# Reading an Interface: A Nanobody Against Probable RNA-Binding Protein 46

The target is probable RNA-binding protein 46, from Gnathostomata; the chain used here may be one domain of it.

Target sequence: MEGWEGPPPPRGCEVFVGKIPRDMYEDELVPVFQRAGKIYEFRLMMEFSGENRGYAFVMYTTREEAQNAIKMLNNYEIRPGKFIGVCVSLDNCRLFIGAIPKEKKKEEILEEMKKVTEGVVDVIVYPSATDKTKNRGFAFVEYESHRAAAMARRKLIPGTMLF

The binder is a nanobody of 115 residues, whose three loops, CDR1, CDR2 and CDR3, usually do most of the binding. Residues are numbered sequentially along each chain.

Starting design: EVQLVESGGGLVQTGDSLRLSCAASGSDFTFKYMAWFRQAPGKQRELVARVYSGLRPYYADFAKVRFTISRDTAKQTVYLQMSSLRPEDTAVYYCAVRLEGKWYWGQGTQVTVSS

Predicted complex (target, then binder):
Amino acid sequence: MEGWEGPPPPRGCEVFVGKIPRDMYEDELVPVFQRAGKIYEFRLMMEFSGENRGYAFVMYTTREEAQNAIKMLNNYEIRPGKFIGVCVSLDNCRLFIGAIPKEKKKEEILEEMKKVTEGVVDVIVYPSATDKTKNRGFAFVEYESHRAAAMARRKLIPGTMLF
Amino acid sequence: EVQLVESGGGLVQTGDSLRLSCAASGSDFTFKYMAWFRQAPGKQRELVARVYSGLRPYYADFAKVRFTISRDTAKQTVYLQMSSLRPEDTAVYYCAVRLEGKWYWGQGTQVTVSS
Repeated sequence: MEGWEGPPPPRGCEVFVGKIPRDMYEDELVPVFQRAGKIYEFRLMMEFSGENRGYAFVMYTTREEAQNAIKMLNNYEIRPGKFIGVCVSLDNCRLFIGAIPKEKKKEEILEEMKKVTEGVVDVIVYPSATDKTKNRGFAFVEYESHRAAAMARRKLIPGTMLF
Repeated sequence: EVQLVESGGGLVQTGDSLRLSCAASGSDFTFKYMAWFRQAPGKQRELVARVYSGLRPYYADFAKVRFTISRDTAKQTVYLQMSSLRPEDTAVYYCAVRLEGKWYWGQGTQVTVSS
């Protein structure tokens, strides 16, 4: 088997890449991103037409490599006049949870999510614009890995009572 | 000139397995990017799987569980192991390589899955 065979990297190892010319593929992109570090997974998003969707996710093997990629390659001129964007990917380890009572605090939500799913690292809660002591009725749950988030999604079927 | 020759297609029954092969040849033989596509009658060509040397293979959703792409670099050959075949997998399967920003295609091999 070619490629990386170890376990999935910890969170913080993935970058989002945008503004990719639609006729580019891994043969042109991978050598550029390999300059920043060892690639665990390269996901170029594709349309049925065979063109890419203008973005990709690049998961490195360490956080340092991902940060190096942002430093080296954000605003990199991938072709004359074409500049790509590279930033931290925040969506690979997070799960959206809605229907949260507005009086619940971050700590309460964290405790409940740890009881019902595995691999919880943090909960992101935004205050209401009209009452900063209350949340907006939703939260994002951050997991230790993409796998942990995916497994949690499977456990939390629609209609599951969380609070 | 890059030439691709697919083989291994045929008529099979639902639940059967097939292994497709594609031998690549040309004057400069180290192909880093190899793929399988398929095209059913009246539909657009769609990716099945692709592999870039040194990276994990990428699979379309319908292929993730049932199909495996692999390479024999010494023979410049790419394979597609297909299992648990269903009638909706009926299509012409094309081998493809990408070299210097351009796709090269084989003639295709027909796979027909009967109920």

The structures are models, and each effect on binding is a computed judgment of how a structure prediction model scored the interface, not a measurement. The starting design had no trustworthy placement on the target, so its contacts cannot be described. Each candidate below was built from the best design so far and compared with it.

## 1. Y33F and Y58D

Two replacements came together: Y33F in CDR1 and Y58D in CDR2. Neither tyrosine had contacts that could be read, because the starting pose was not reliable.

The pair outperformed the starting design in silico, and both replacements were carried forward. In the new model, binder F33 lay against target Y25, E26 and D27, while binder D58 only grazed target M46. An aromatic ring suits a neighbor like Y25, which may be part of the reason, but the two changes cannot be separated here.

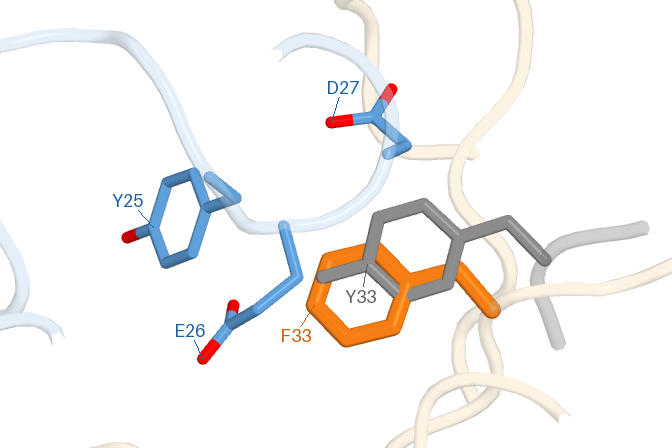
Close-up of Y33F, with the old side chain in gray, the new one in orange and target residues Y25, E26 and D27 in blue. Dashes in these pictures mark polar contacts in a single prediction; only those that persist from model to model count as bonds in the text.

## 2. Y52L and R56L

Both replacements were in CDR2. Binder Y52 rested on target E26, D27 and V30. The side chain of binder R56 hydrogen-bonded to the backbone of target W4, though it also sat near target R154, a like charge.

Predicted binding was greatly reduced, so neither replacement was kept. The model no longer gave a dependable pose, leaving no new contacts to interpret. Together the changes removed an aromatic ring and a positive charge from a surface with several acidic residues, a plausible cause, though the pair does not show which loss mattered more.

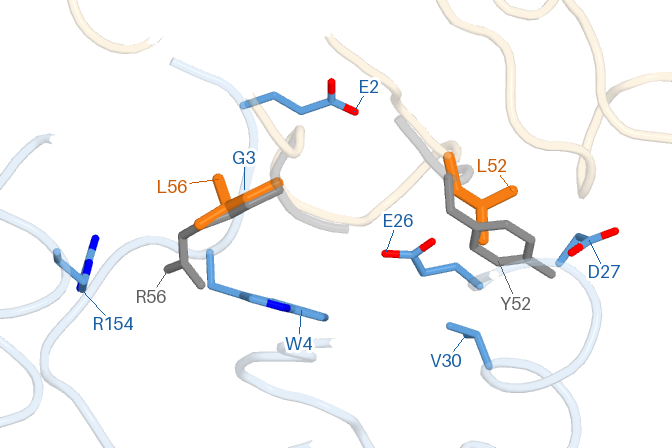
Close-up of Y52L and R56L, laid onto the earlier design's pose, with target residues E2, G3, W4, E26, D27, V30 and R154.

## 3. F29G

This replacement was in CDR1, where binder F29 made no lasting contact with the target.

The predicted effect was positive, and G29 joined the best design so far. Glycine made no lasting contact either, so the interface does not explain the gain. An effect within the binder itself is possible, but the contacts cannot show it.

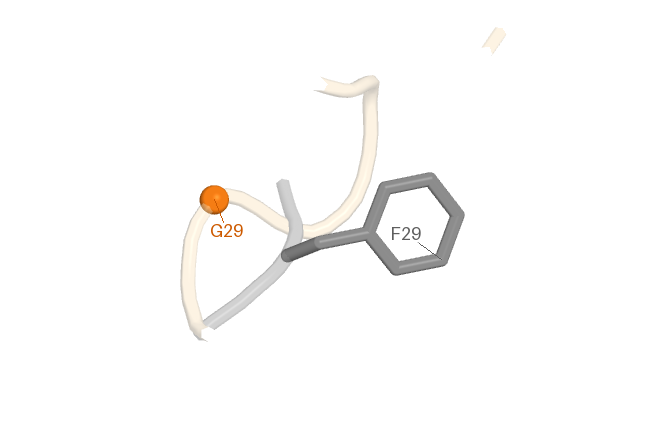
Close-up of F29G, with the old binder laid onto the new pose and no target residue close enough to be drawn.

## 4. Y52I and L99D

Here a CDR2 replacement, Y52I, was paired with one in CDR3, L99D. Binder Y52 now covered target E26, D27, V30 and P31, while binder L99 lightly met target D27.

The candidate was expected to reduce affinity by a wide margin, and the best design so far stayed as it was. Binder I52 kept only E26, and D99 had no lasting contact. Elsewhere, binder R50 lost its packing against E26 and its hydrogen bond to the backbone of target L44. Placing an acid near target D27 probably invited repulsion, but the loss of the tyrosine could equally have contributed.

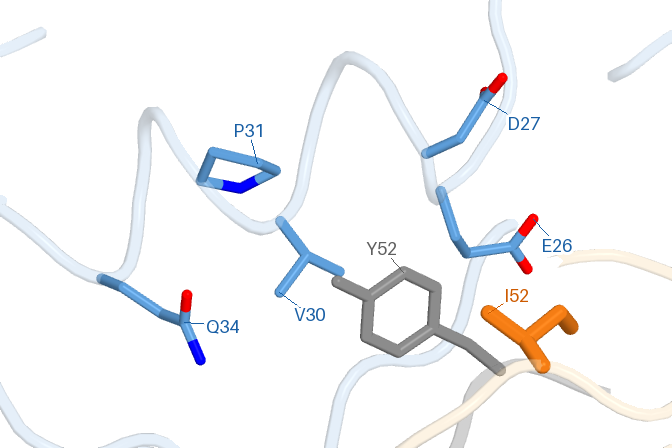
Close-up of Y52I, with target residues E26, D27, V30, P31 and Q34.

## 5. Y52L

This candidate changed position 52 alone. As before, binder Y52 lay over target E26, D27, V30 and P31.

It underperformed in silico, and tyrosine was retained. Binder L52 still reached E26, D27 and V30 but lost P31. Nearby, binder L55 traded target I39 for M1 and E26, and the backbone of binder G101 lost its hydrogen bond to target D27. Leucine is greasy but has no aromatic ring, which may make it a poorer partner for this mixed surface of acidic and nonpolar residues.

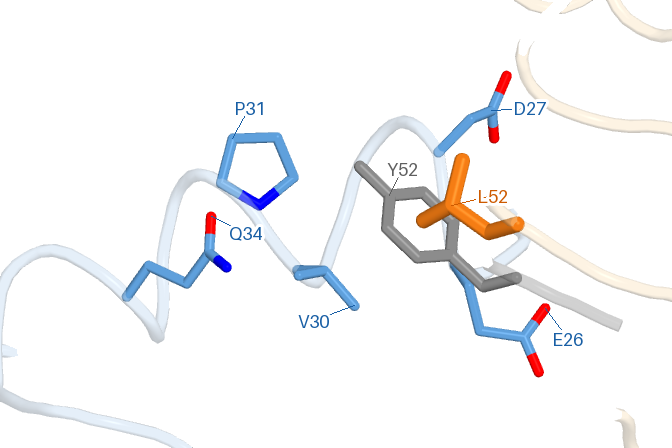
Close-up of Y52L, with target residues E26, D27, V30, P31 and Q34.

## 6. G54S

Binder G54, in CDR2, lightly brushed target M1, E2 and G3 before it was replaced by serine.

Predicted binding was essentially unchanged, so glycine stayed. Binder S54 settled against E2, and binder L47 gained contact with target G50. Against that, Y52 lost P31, L55 lost I39, and the side chain of binder R98 lost its hydrogen bond to the backbone of target D23. These gains and losses may roughly have offset one another.

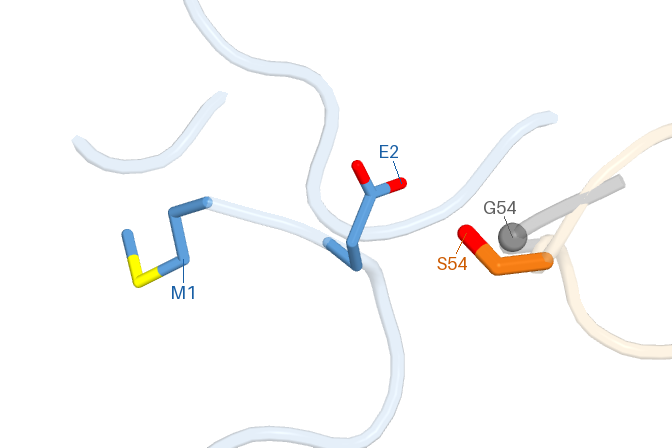
Close-up of G54S, with target residues M1 and E2.

## 7. F33Y and Y52I

This candidate restored the original tyrosine at position 33 and put isoleucine at 52. Binder F33 had been lying against target Y25, E26 and D27, and binder Y52 against E26, D27, V30 and P31.

Predicted binding was far weaker, and both replacements were dropped. No reliable pose emerged, so the new side chains cannot be assigned contacts. Losing the aromatic ring at 52 is a likely contributor, but the pair leaves the role of position 33 open.

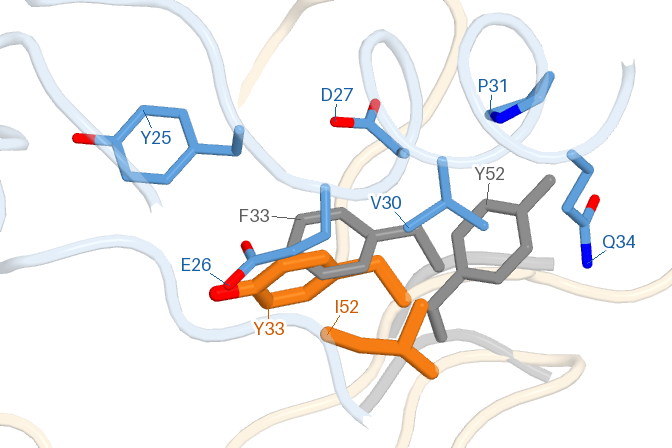
Close-up of F33Y and Y52I, with target residues Y25, E26, D27, V30, P31 and Q34.

## 8. F33Y and L99F

F33Y appeared again, now beside L99F in CDR3. Binder F33 touched target Y25, E26 and D27; binder L99 made slight contact with D27.

The pair was expected to reduce affinity, and neither replacement was adopted. Binder Y33 kept Y25 and E26 and gained a hydrogen bond to E26, but it lost D27. Binder F99 had no lasting contact. R50 also came away from E26, and Y52 from P31. The new hydrogen bond apparently did not make up for the losses, although the two replacements cannot be judged separately here.

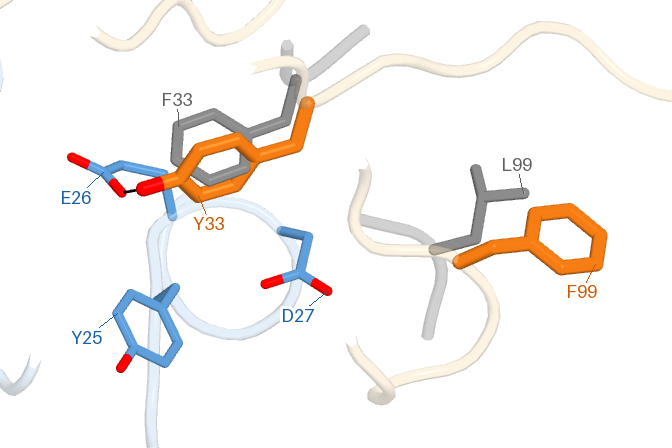
Close-up of F33Y and L99F, with target residues Y25, E26 and D27.

## 9. L99R

Only position 99 changed, from leucine to arginine. Binder L99 had made slight contact with target D27.

The replacement outperformed the best design so far in silico and was carried forward. Binder R99 touched D27 just as lightly, while the backbone of the neighboring binder E100 gained a hydrogen bond to D27. A positive charge suits this acidic neighborhood, which probably helped even without close contact.

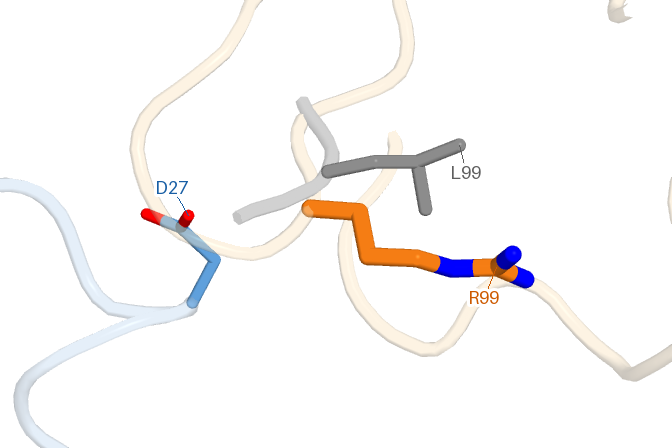
Close-up of L99R, with target residue D27.

## 10. F33Y

This candidate isolated the tyrosine at position 33. Binder F33 rested on target Y25, E26 and D27.

Predicted binding was reduced, so phenylalanine remained. Binder Y33 held on to Y25 and E26 but not D27, and the whole pose shifted. R50 lost its contact with E26, and Y52 lost P31. The two side chains differ only by a hydroxyl group, so its added polarity may be poorly accommodated here.

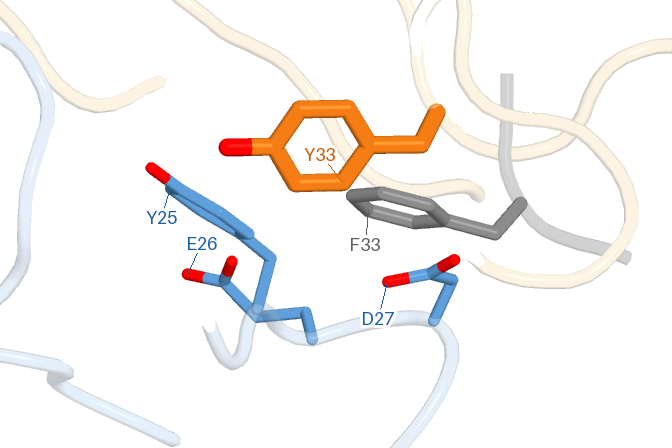
Close-up of F33Y, with target residues Y25, E26 and D27.

## 11. F33N and R99N

Asparagine was placed at two positions, one in CDR1 and one in CDR3. Binder F33 covered target Y25, E26 and D27, and binder R99 lightly met D27.

The predicted effect was strongly negative, and both residues were kept as they had been. Binder N33 hydrogen-bonded to E26 but no longer covered its neighbors, and N99 had no lasting contact. R50 and Y52 again lost E26 and P31, respectively. The candidate gave up both an aromatic ring and a positive charge, either of which could account for the drop.

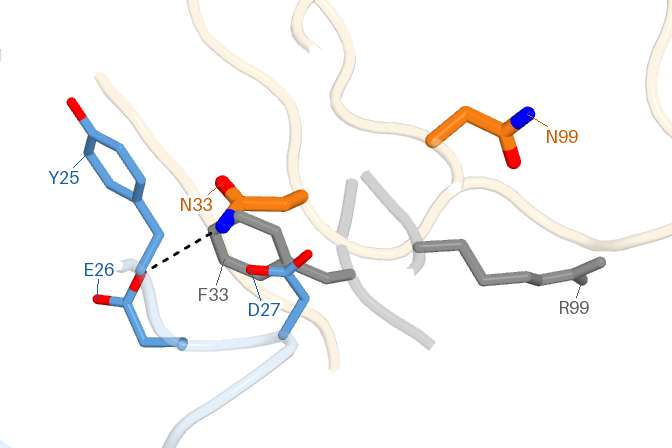
Close-up of F33N and R99N, with target residues Y25, E26 and D27.

## 12. S53E

Binder S53, in CDR2, just reached target E2 before glutamate took its place.

Predicted binding held steady, and serine was retained. Binder E53 grazed target M1 instead. The backbone of G54 lost its hydrogen bond to E2, while binder Y59 gained contact with target P158 and binder V65 formed a backbone hydrogen bond with target G159. With such light contact before and after, this position probably has little influence.

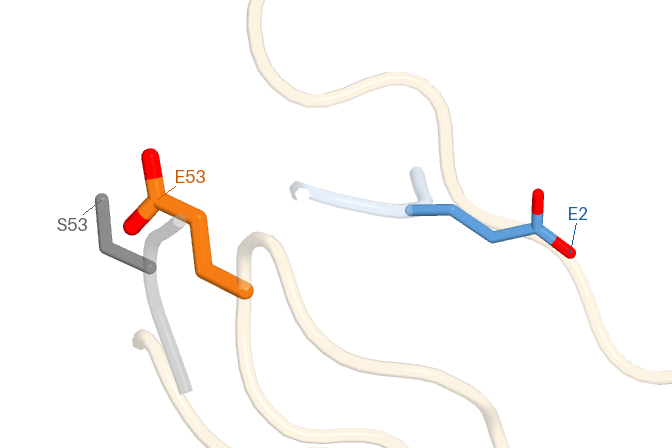
Close-up of S53E, with target residue E2.

## 13. G54D and R99Y

This candidate joined G54D in CDR2 to R99Y in CDR3. The backbone of binder G54 hydrogen-bonded to target E2, and binder R99 lightly touched target D27.

It was expected to reduce affinity sharply, so both replacements were set aside. Binder D54 lay against target M1, and Y99 met D27 as lightly as arginine had. The pose shifted: F33 and Y52 both lost D27, and R50 lost E26. Adding a negative charge and removing a positive one both seem ill suited to an acidic surface, but their shares are unknown.

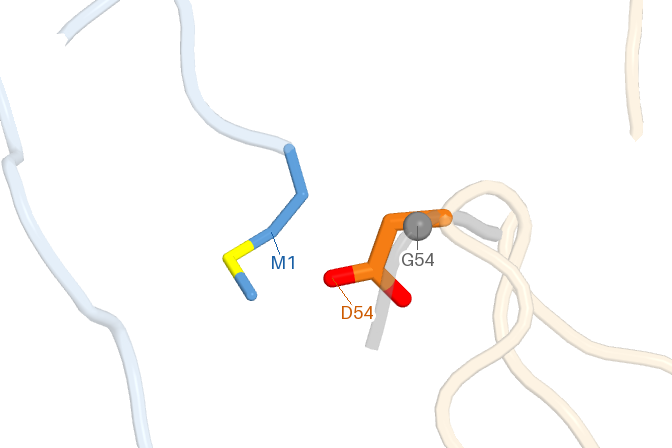
Close-up of G54D, with the old binder laid onto the new pose and target residue M1.

## 14. R56Q

Binder R56, in CDR2, packed against target E41 and R154. It formed a salt bridge with E41 but also sat close to the like charge of R154.

Predicted binding was about the same, and arginine stayed. Binder Q56 had only light contact with target M1, E2, G3 and R154. Losing the attraction to E41 may have been balanced by relief from R154.

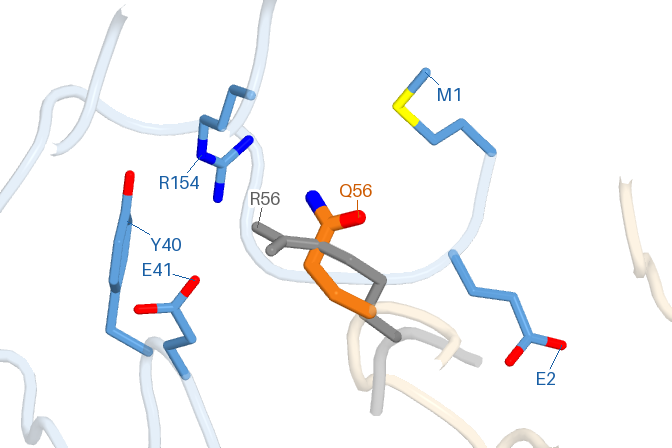
Close-up of R56Q, with target residues M1, E2, Y40, E41 and R154.

## 15. Y52L

Leucine was tried again at position 52, this time with R99 present. Binder Y52 spanned target E26, D27, V30 and P31.

The candidate underperformed by a large margin in silico, and Y52 was kept. Binder L52 again lost P31 while keeping the other three, and the pose shifted. The backbone hydrogen bonds from G54 to E2 and from E100 to D27 both disappeared. The repeated drop fits the idea that an aromatic side chain is needed here.

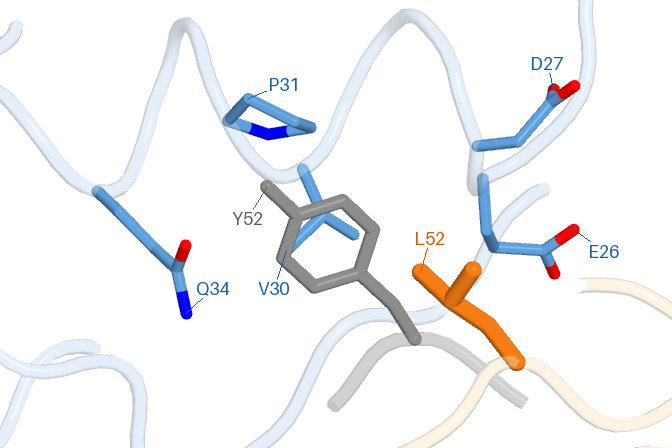
Close-up of Y52L, with target residues E26, D27, V30, P31 and Q34.

## 16. G54A

Alanine replaced binder G54, whose backbone hydrogen-bonded to target E2.

Predicted binding was reduced, and glycine was kept. Binder A54 made only faint contact with target M1, E2 and W4, and the hydrogen bond was gone. F33 also lost D27, and R98 lost its bond to the backbone of D23. The missing bond to E2 is not a full explanation, since S53E lost it too without a predicted penalty.

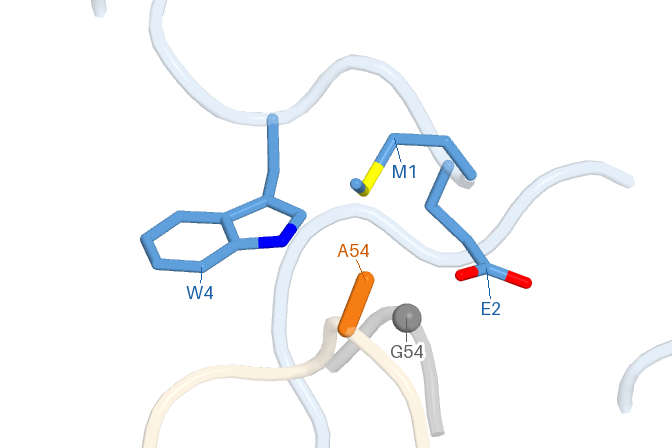
Close-up of G54A, with target residues M1, E2 and W4.

## 17. G101T

In CDR3, threonine replaced binder G101, whose backbone hydrogen-bonded to target D27.

The predicted effect was strongly negative, and the replacement was rejected. Binder T101 packed against target E28, but the bond to D27 was lost. Y52 also gave up P31, and R98 its bond to the backbone of D23. The added side chain may be too bulky for this close approach.

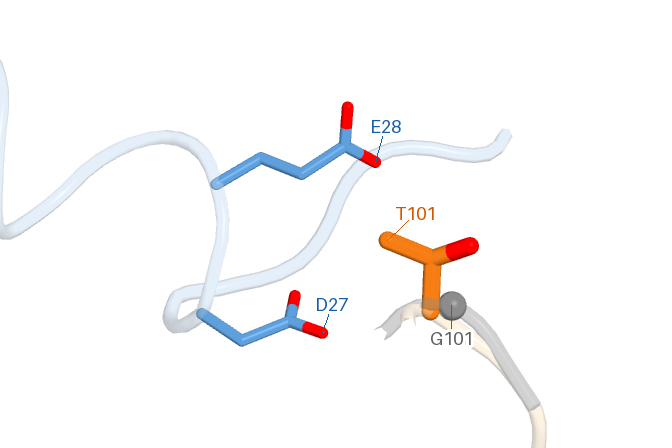
Close-up of G101T, with the old binder laid onto the new pose and target residues D27 and E28.

## The best design overall

The best design was the one reached with L99R. It carries Y33F, Y58D, F29G and L99R, and its predicted binding is far better than the starting design's. Confidence in its modelled interface is moderate.

Final design: EVQLVESGGGLVQTGDSLRLSCAASGSDGTFKFMAWFRQAPGKQRELVARVYSGLRPDYADFAKVRFTISRDTAKQTVYLQMSSLRPEDTAVYYCAVRREGKWYWGQGTQVTVSS

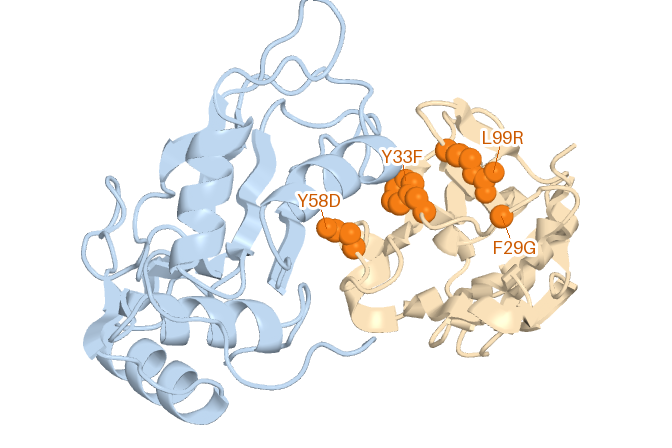
The whole final complex, with the target in pale blue, the binder in pale orange and the side chains that differ from the start as orange spheres.

## What this target wants from a binder

The predictions favor a binder that reads the acidic patch around target E26, D27 and E28 with both aromatic rings and positive charge.

Position 52 needs an aromatic side chain: tyrosine spans E26, D27, V30 and P31, and leucine alone was predicted to be worse both times. Isoleucine also fared badly, though only in pairs. Position 33 favors phenylalanine over tyrosine, and asparagine looked poor in its one paired test.

Positive charge belongs in CDR3. Arginine at 99 was predicted to improve on leucine, while aspartate there was part of a much weaker pair. In the final model, binder R98 forms salt bridges with D27 and E28, and binder R50 forms one with E26, but neither was tested by replacement.

Glycine is the safest choice at 101, where threonine was costly. At 54, serine was tolerated, alanine was not, and aspartate failed only in company. Positions 53 and 56 appear more forgiving, at least toward the single replacements tried.

Two gains remain unexplained. F29G helped without touching the target, and Y58D arrived with Y33F, so its own value is unknown; in the final model D58 even sits near the like charge of E26. The predictions advise against adding acids near the acidic patch, trimming its aromatic partners, or trusting one new hydrogen bond to repay lost packing.